Reshaping a nanobody against a DUF4911 protein

The target is a DUF4911 domain-containing protein from Desulfatibacillum, and the sequence used here may be just one domain of it. The binding site is a largely helical surface with a hydrophobic middle and polar edges.

Target sequence: MECNLHKYRVDPREIHFIRFIMEACDHVAVVSTIDVKSGLISLSVPPDREEEAEEIMNSLGRSMFLDKLEDREQTP

Starting nanobody: QVQLQESGGGLVQAGGSLRLSCAASGSVSEDYAMGWYRQAPGKQREFVAISFRRLIRAAGSVKGRFTISRDNAKNTVYLQMNSLEPEDTAVYYCNVANPRSKYWGQGTQVTVSA

Computed backbone of the complex, before any changes:
């Protein structure tokens, strides 16, 4: 399964909650922490779950600092 | 320690509706998610719906038919289930959780007859 990577800068205190929510929503994305101090994370998302992952992140962004960065896609 | 009290399950004909409730007692911070999962015989438990802060989400298989809502003053989460189908037959479990703690209800049986 090919997954696309999406980078975000978030409040570092919220990383655990973001990971928890993605797990709870049927493992829609795998969250990796790139730099905990600056809140830089990546989401690894299957192609057929992209819209779902984006909707979740947009919703979370209404209650926490969450900024989507320019993505670097993994090309096969 | 959080204690959960579920209610609202039962037997209903296809096309019908049920409303599940789950009241949490004890100290539940606003950083807890409240949600619903279900498990049919011989199947793995599956996600149904979750409420966390402003996030309201239902699984694709029930989107448009099931609605989760939350009353923070009562520490209660609800699942309104409309247009029920026999495939919705399962034990439904209330869940209250954050990254460190997970609490589960005992489950309530929902049976949808053809």
């Amino acid at each position: 399964m090919e997954c696309n990577l999406h980078k975000y800068r978030v409040d570092p205190r919220e990383i655990h909650f973001i990971r928890f929510i993605m797990e709870a929503c049927d493992h829609v994305a795998v969250v990796s922490t790139i730099d905990v101090k600056s809140g830089l994370i990546s989401l690894s998302v299957p192609p057929d779950r992209e819209e779902e992952a984006e909707e979740i992140m947009n919703s979370l962004g209404r209650s926490m600092f969450l900024d989507k960065l320019e993505d670097r896609e993994q090309t096969p | 320690q959080v204690q959960l009290q579920e209610s609202g399950g039962g037997l209903v004909q296809a096309g019908g509706s049920l409303r599940l409730s789950c009241a949490a007692s004890g100290s539940v911070s606003e950083d807890y998610a409240m949600g619903w999962y279900r498990q049919a015989p011989g199947k793995q438990r599956e996600f149904v719906a979750i409420s966390f802060r402003r996030l309201i989400r239902a699984a694709g298989s029930v989107k448009g038919r099931f609605t989760i809502s939350r009353d923070n003053a009562k520490n209660t989460v609800y699942l309104q289930m409309n247009s029920l189908e026999p495939e919705d037959t399962a034990v439904y479990y209330c869940n209250v959780a954050n990254p460190r703690s997970k609490y589960w209800g005992q489950g309530t049986q929902v049976t949808v007859s053809a």

The effects on binding described here, like the structures, all come from structure prediction, and none is measured in a lab. Numbering is sequential along each chain, with no antibody scheme.

At the start, the binder's Asp31 and Ala33 in CDR1 and Ala97 and Pro99 in CDR3 gather around the target's Phe17 and Phe20. CDR2 reaches from the target's Glu14 across to the helix spanning Glu52 to Ser63, while the framework's Tyr37 and Phe47 meet the target's Ala24 and Cys25. Each candidate is built from, and compared with, the best design so far, called the reference.

The first candidate makes A97G+R100Y in CDR3, and the modelled interface improves. Ala97 rests against the target's Phe20, which glycine only grazes. Arg100 has no lasting contact, whereas tyrosine brushes the target's His16. The binder's Lys102 also settles against Phe20, so the loop may fit that ring better, though neither change can be credited alone. Both carry forward into the new reference.

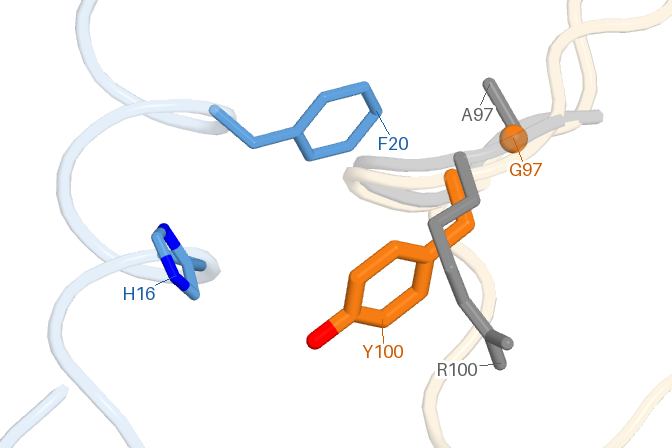
A97G+R100Y near the target's His16 and Phe20, with old side chains in gray, new ones in orange and target residues in blue. In every panel, a dashed line is a polar contact in that particular model; the discussion ignores those that don't recur across predictions.

With G97P, the modelled interface deteriorates sharply. Gly97 lies just within reach of the target's Phe20, but with proline there the binder finds no reliable placement. Proline's ring restricts the backbone, probably in a way CDR3 cannot accommodate.

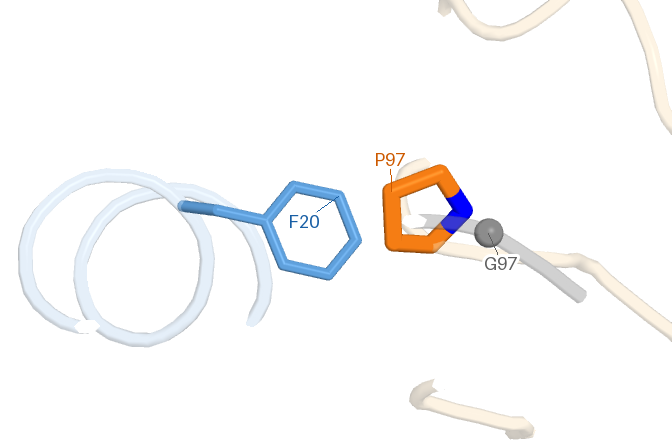
G97P beside the target's Phe20, with the variant laid onto the reference pose.

L55Q+G97Y causes a large deterioration in the modelled interface. Leu55 in CDR2 normally leans on the target's Ile56 and Ser59, and Gly97 skims Phe20, but this candidate has no dependable binding position. A polar amide on a greasy surface and a bulky ring in place of glycine are both plausible culprits.

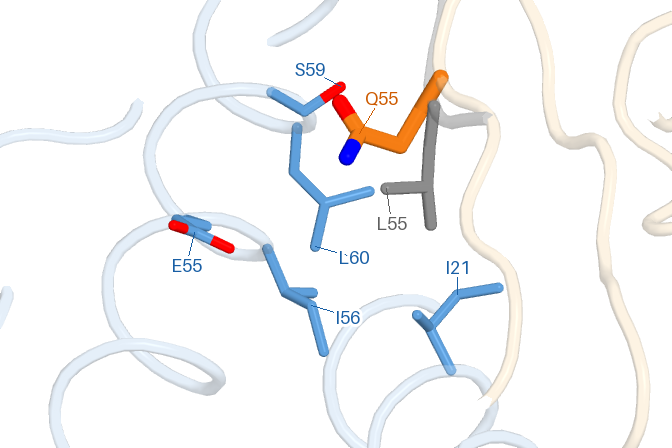
L55Q laid onto the reference pose, with the target's Ile21, Glu55, Ile56, Ser59 and Leu60.

Next comes R53Q+R57K in CDR2, where the modelled interface deteriorates. Gln53 still touches the target's Ser63 but loses arginine's hydrogen bond to that backbone and its salt bridge to Glu14. Lys57 stays against the target's Glu52 and Ile56 and keeps the salt bridge to Glu52, while dropping the one to Glu55. The binder's Phe47 gains contact with the target's Asp26, evidently too little to compensate. Either change could be responsible.

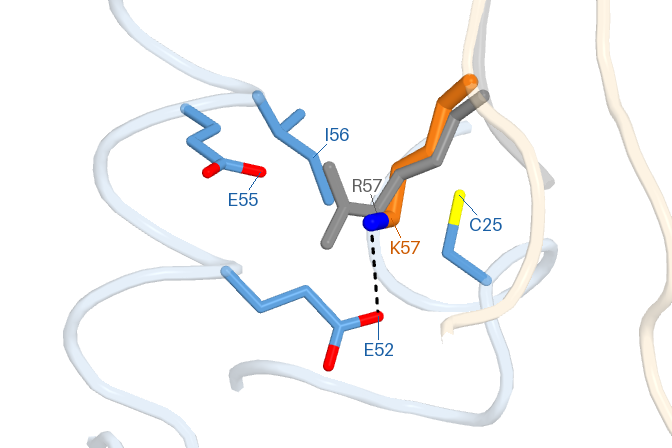
R57K among the target's Cys25, Glu52, Glu55 and Ile56.

D31N in CDR1 makes the modelled interface deteriorate severely. Asp31 lies against the target's Phe17, whereas Asn31 turns up beside Ser59 and Arg62, hydrogen bonding to the serine. So large a move for a similarly sized residue suggests that the binder has shifted. The old contacts do not explain why the charge should matter.

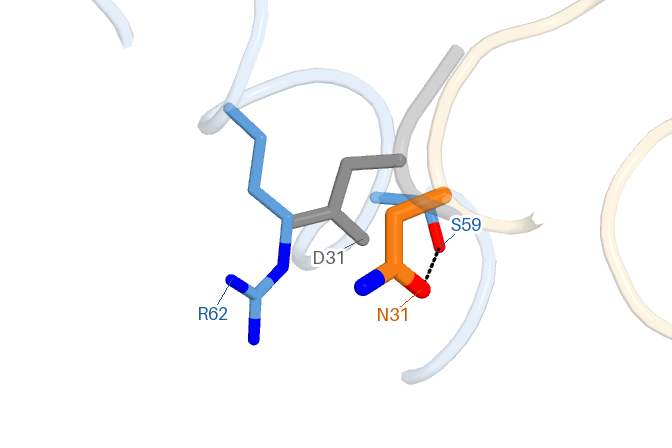
D31N with the target's Ser59 and Arg62, the old binder laid onto the new pose.

After I56L in the binder's CDR2, the modelled interface is essentially unchanged. Neither isoleucine nor leucine keeps in touch with the target, so rearranging this side chain's branches has little to act on. The reference retains Ile56.

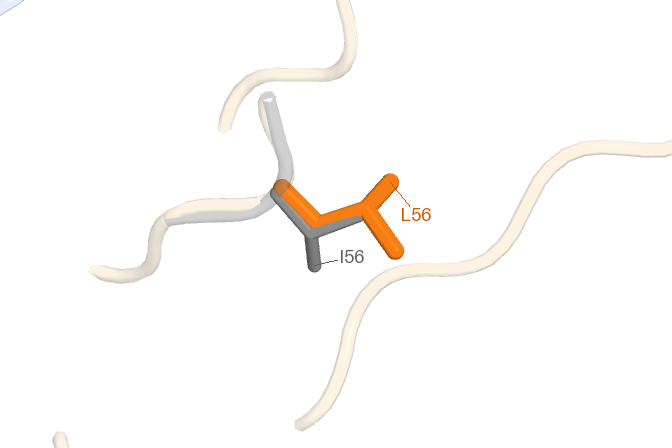
I56L, with no target residue close enough to be drawn.

K102S in CDR3 leaves the modelled interface about level. Lys102 lies along the target's Phe20, and the shorter serine loses that contact. It therefore seems dispensable, and is unlikely to explain the first candidate's gain by itself. Lysine stays in the reference.

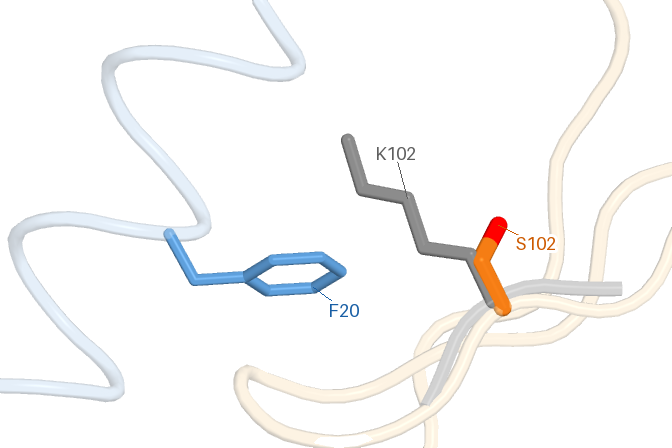
K102S next to the target's Phe20.

For L55V, the modelled interface deteriorates badly. Leu55 sits against the target's Ile56 and Ser59, but Val55 ends up at Ala24, with the binder in a different pose. Valine is hydrophobic too, so leucine's extra reach and shape appear to matter as well as its greasiness.

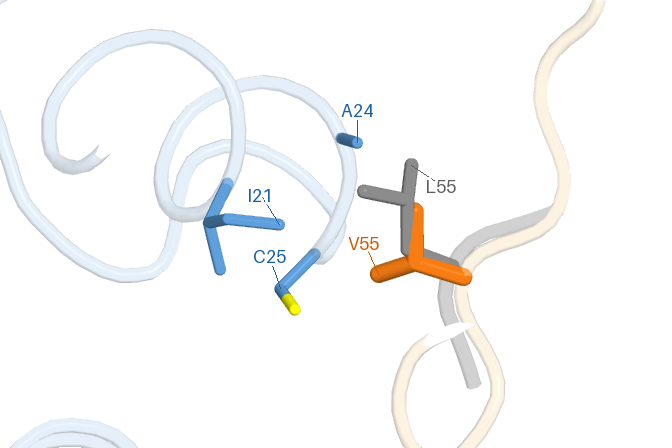
L55V with the target's Ile21, Ala24 and Cys25, the old binder laid onto the new pose.

The CDR3 change P99Y brings a steep deterioration of the modelled interface. Pro99 nestles among the target's His16, Phe17 and Phe20. Tyrosine keeps His16 and reaches Glu23 but abandons both phenylalanines, and closer contact between the binder's Tyr100 and His16 does not make up for it. This aromatic nook seems to suit a compact, rigid ring.

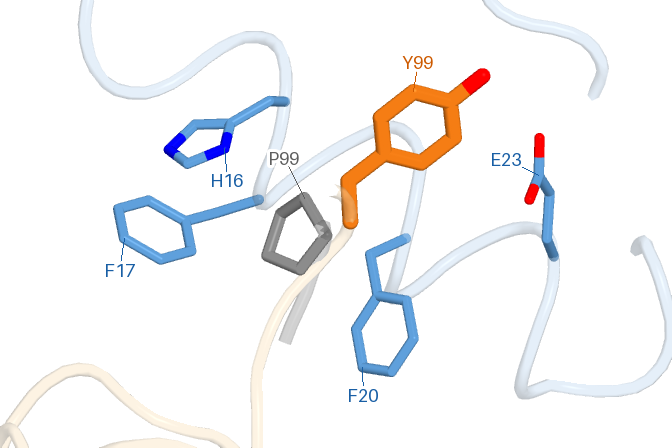
P99Y among the target's His16, Phe17, Phe20 and Glu23.

Under R53S, the modelled interface deteriorates drastically. Arg53 links the target's Glu14 to the backbone of Ser63, and with serine no convincing complex emerges. Length and positive charge both appear useful here. The earlier glutamine, which still reaches Ser63, comes with a smaller setback even alongside another change.

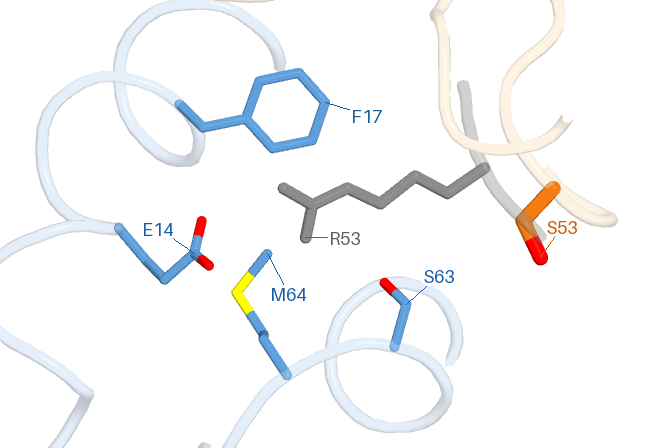
R53S with the target's Glu14, Phe17, Ser63 and Met64.

I50L in CDR2 also makes the modelled interface deteriorate. Ile50 lightly touches the target's Ile21, Ala24 and Cys25, while leucine presses on Ile21 alone. Isoleucine's branching may suit this shallow patch better, although the contacts offer only a weak explanation.

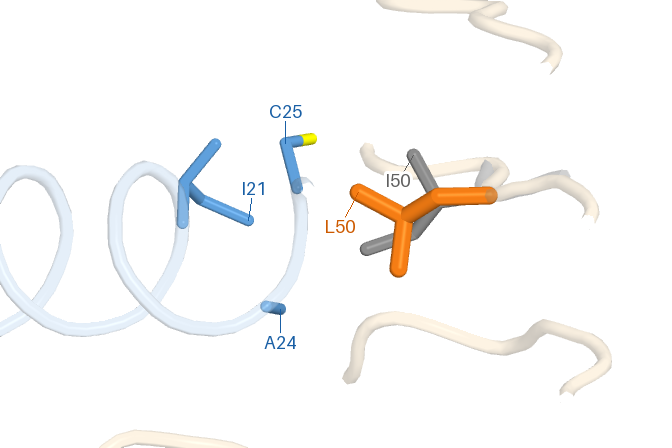
I50L facing the target's Ile21, Ala24 and Cys25.

Combining L55G+Y100N, the next candidate sees its modelled interface deteriorate greatly, and its placement becomes uncertain. Glycine removes the side chain that meets the target's Ile56 and Ser59, and asparagine replaces the ring that brushes His16. The valine result makes the loss of Leu55 a likely cause, but this pair cannot prove it.

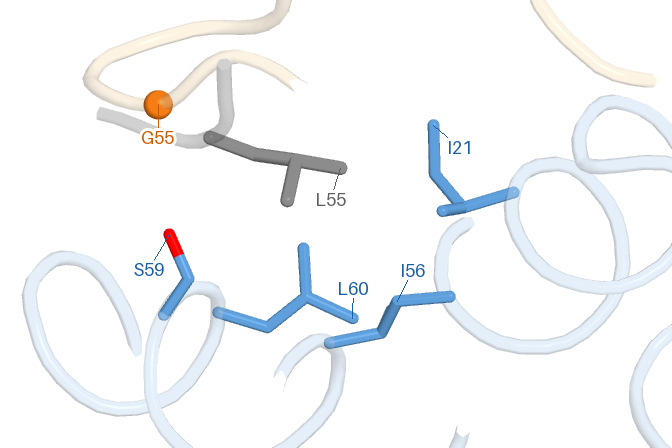
L55G laid onto the reference pose, with the target's Ile21, Ile56, Ser59 and Leu60.

P99M makes the modelled interface deteriorate heavily. Where proline fits against the target's His16, Phe17 and Phe20, methionine leaves the binder without a trustworthy pose. Together with the tyrosine result, this suggests that hydrophobic bulk cannot replace proline's shape or its hold on the loop backbone.

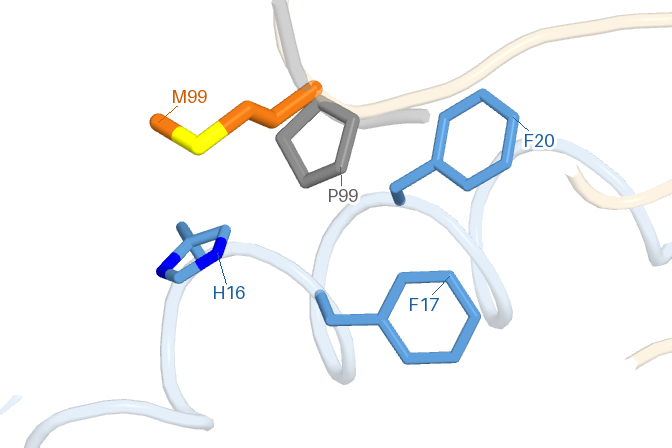
P99M beside the target's His16, Phe17 and Phe20.

With A33P+Y100A, there is a major deterioration in the modelled interface. The binder adopts another pose, in which position 33 moves from the target's Phe20 to Phe17, and position 100 drifts from His16 to the fringe of Arg13 and Glu14. Proline may distort the end of CDR1, or the missing tyrosine may unsettle CDR3; the two cannot be separated.

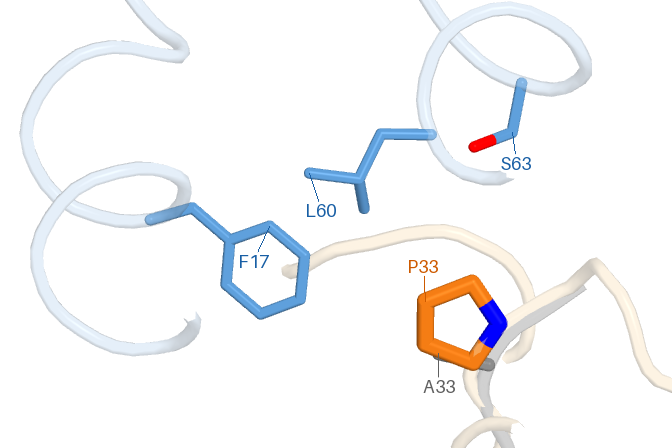
A33P with the target's Phe17, Leu60 and Ser63, the old binder laid onto the new pose.

F52V+R53N alters neighbors in CDR2, and the modelled interface deteriorates dramatically. In the reference, Phe52 spans the target's Phe17, Ile21 and Leu60, while Arg53 engages Glu14 and Ser63. With both shortened, no credible docking remains, presumably because hydrophobic contact and charge pairing are stripped away together.

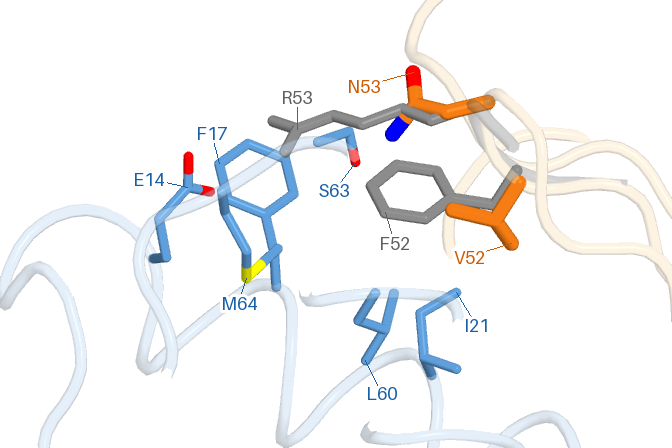
F52V+R53N laid onto the reference pose, with the target's Glu14, Phe17, Ile21, Leu60, Ser63 and Met64.

A33M leaves the modelled interface much as it is. Methionine keeps alanine's contact with the target's Phe20 and extends to Ile21, and the binder's Ile50 draws closer to the target's Cys25. There is apparently room for a longer, flexible side chain, but the added contact brings no clear benefit, so Ala33 stays.

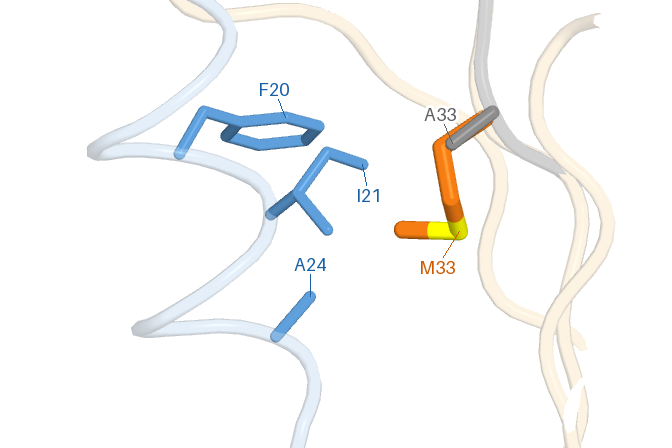
A33M against the target's Phe20, Ile21 and Ala24.

On its own, F52M makes the modelled interface deteriorate substantially. Methionine still meets the target's Phe17 and Ile21 but loses Leu60. A broad, rigid ring seems able to bridge the two helices in a way that a thin, flexible chain cannot.

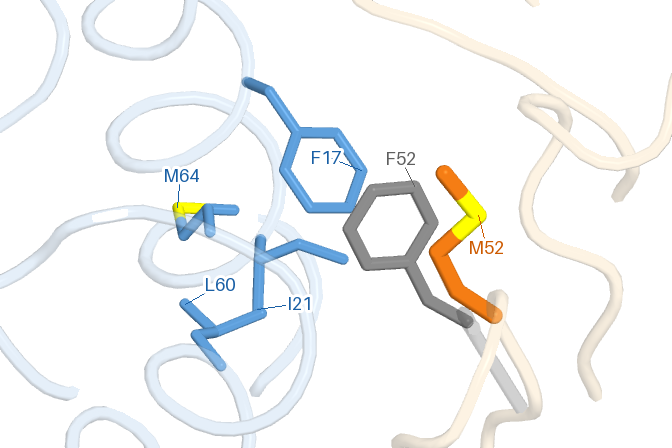
F52M among the target's Phe17, Ile21, Leu60 and Met64.

With R57F in CDR2, the modelled interface improves. Arg57 lies against the target's Glu52 and Ile56 and forms salt bridges with Glu52 and Glu55. Phenylalanine gives up those bridges, but rests against both glutamates and Ile56 and also reaches Cys25. Meanwhile, Lys63 in the binder's framework pairs with Glu55. The ring probably covers the nonpolar part of this patch better, with the lysine taking over some of the charge pairing. This candidate becomes the reference.

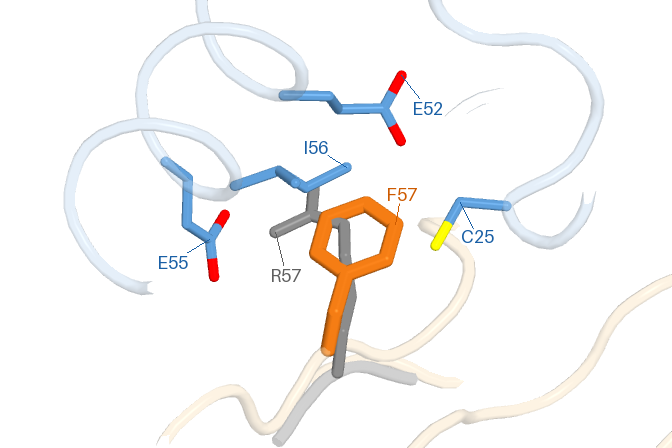
R57F against the target's Cys25, Glu52, Glu55 and Ile56.

The best design overall carries A97G+R100Y+R57F. Its modelled interface is confidently predicted and greatly improved over the start.

Final nanobody: QVQLQESGGGLVQAGGSLRLSCAASGSVSEDYAMGWYRQAPGKQREFVAISFRRLIFAAGSVKGRFTISRDNAKNTVYLQMNSLEPEDTAVYYCNVGNPYSKYWGQGTQVTVSA

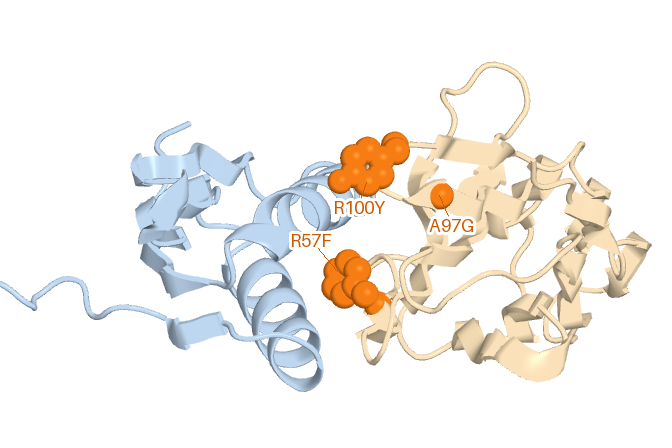
The whole final complex, with the target pale blue, the binder pale orange and the side chains that differ from the start as orange spheres.

For this target, the predictions favor closely fitted hydrophobic side chains in the middle of the site. On the binder, that means an aromatic Phe52 across the target's Phe17, Ile21 and Leu60, Leu55 against Ile56, Ser59 and Leu60, and a compact Pro99 among His16, Phe17 and Phe20. At binder position 57, they prefer phenylalanine to arginine, despite the nearby glutamates.

Around the edge, they favor the binder's long, positive Arg53 for the target's Glu14, along with keeping Asp31 and Ile50. Gly97 and Tyr100 are supported as a pair. The binder's Tyr37, Phe47, Arg54 and Lys63 also make contacts, but their importance is untested.

The predictions leave some freedom at binder positions 56 and 102, and allow methionine at 33. They weigh against proline at 97, larger replacements for Pro99, and shortening Arg53 or Leu55. Even mild-looking swaps such as D31N, F52M and L55V are predicted to be costly, so matching a side chain's general character is not enough at this site.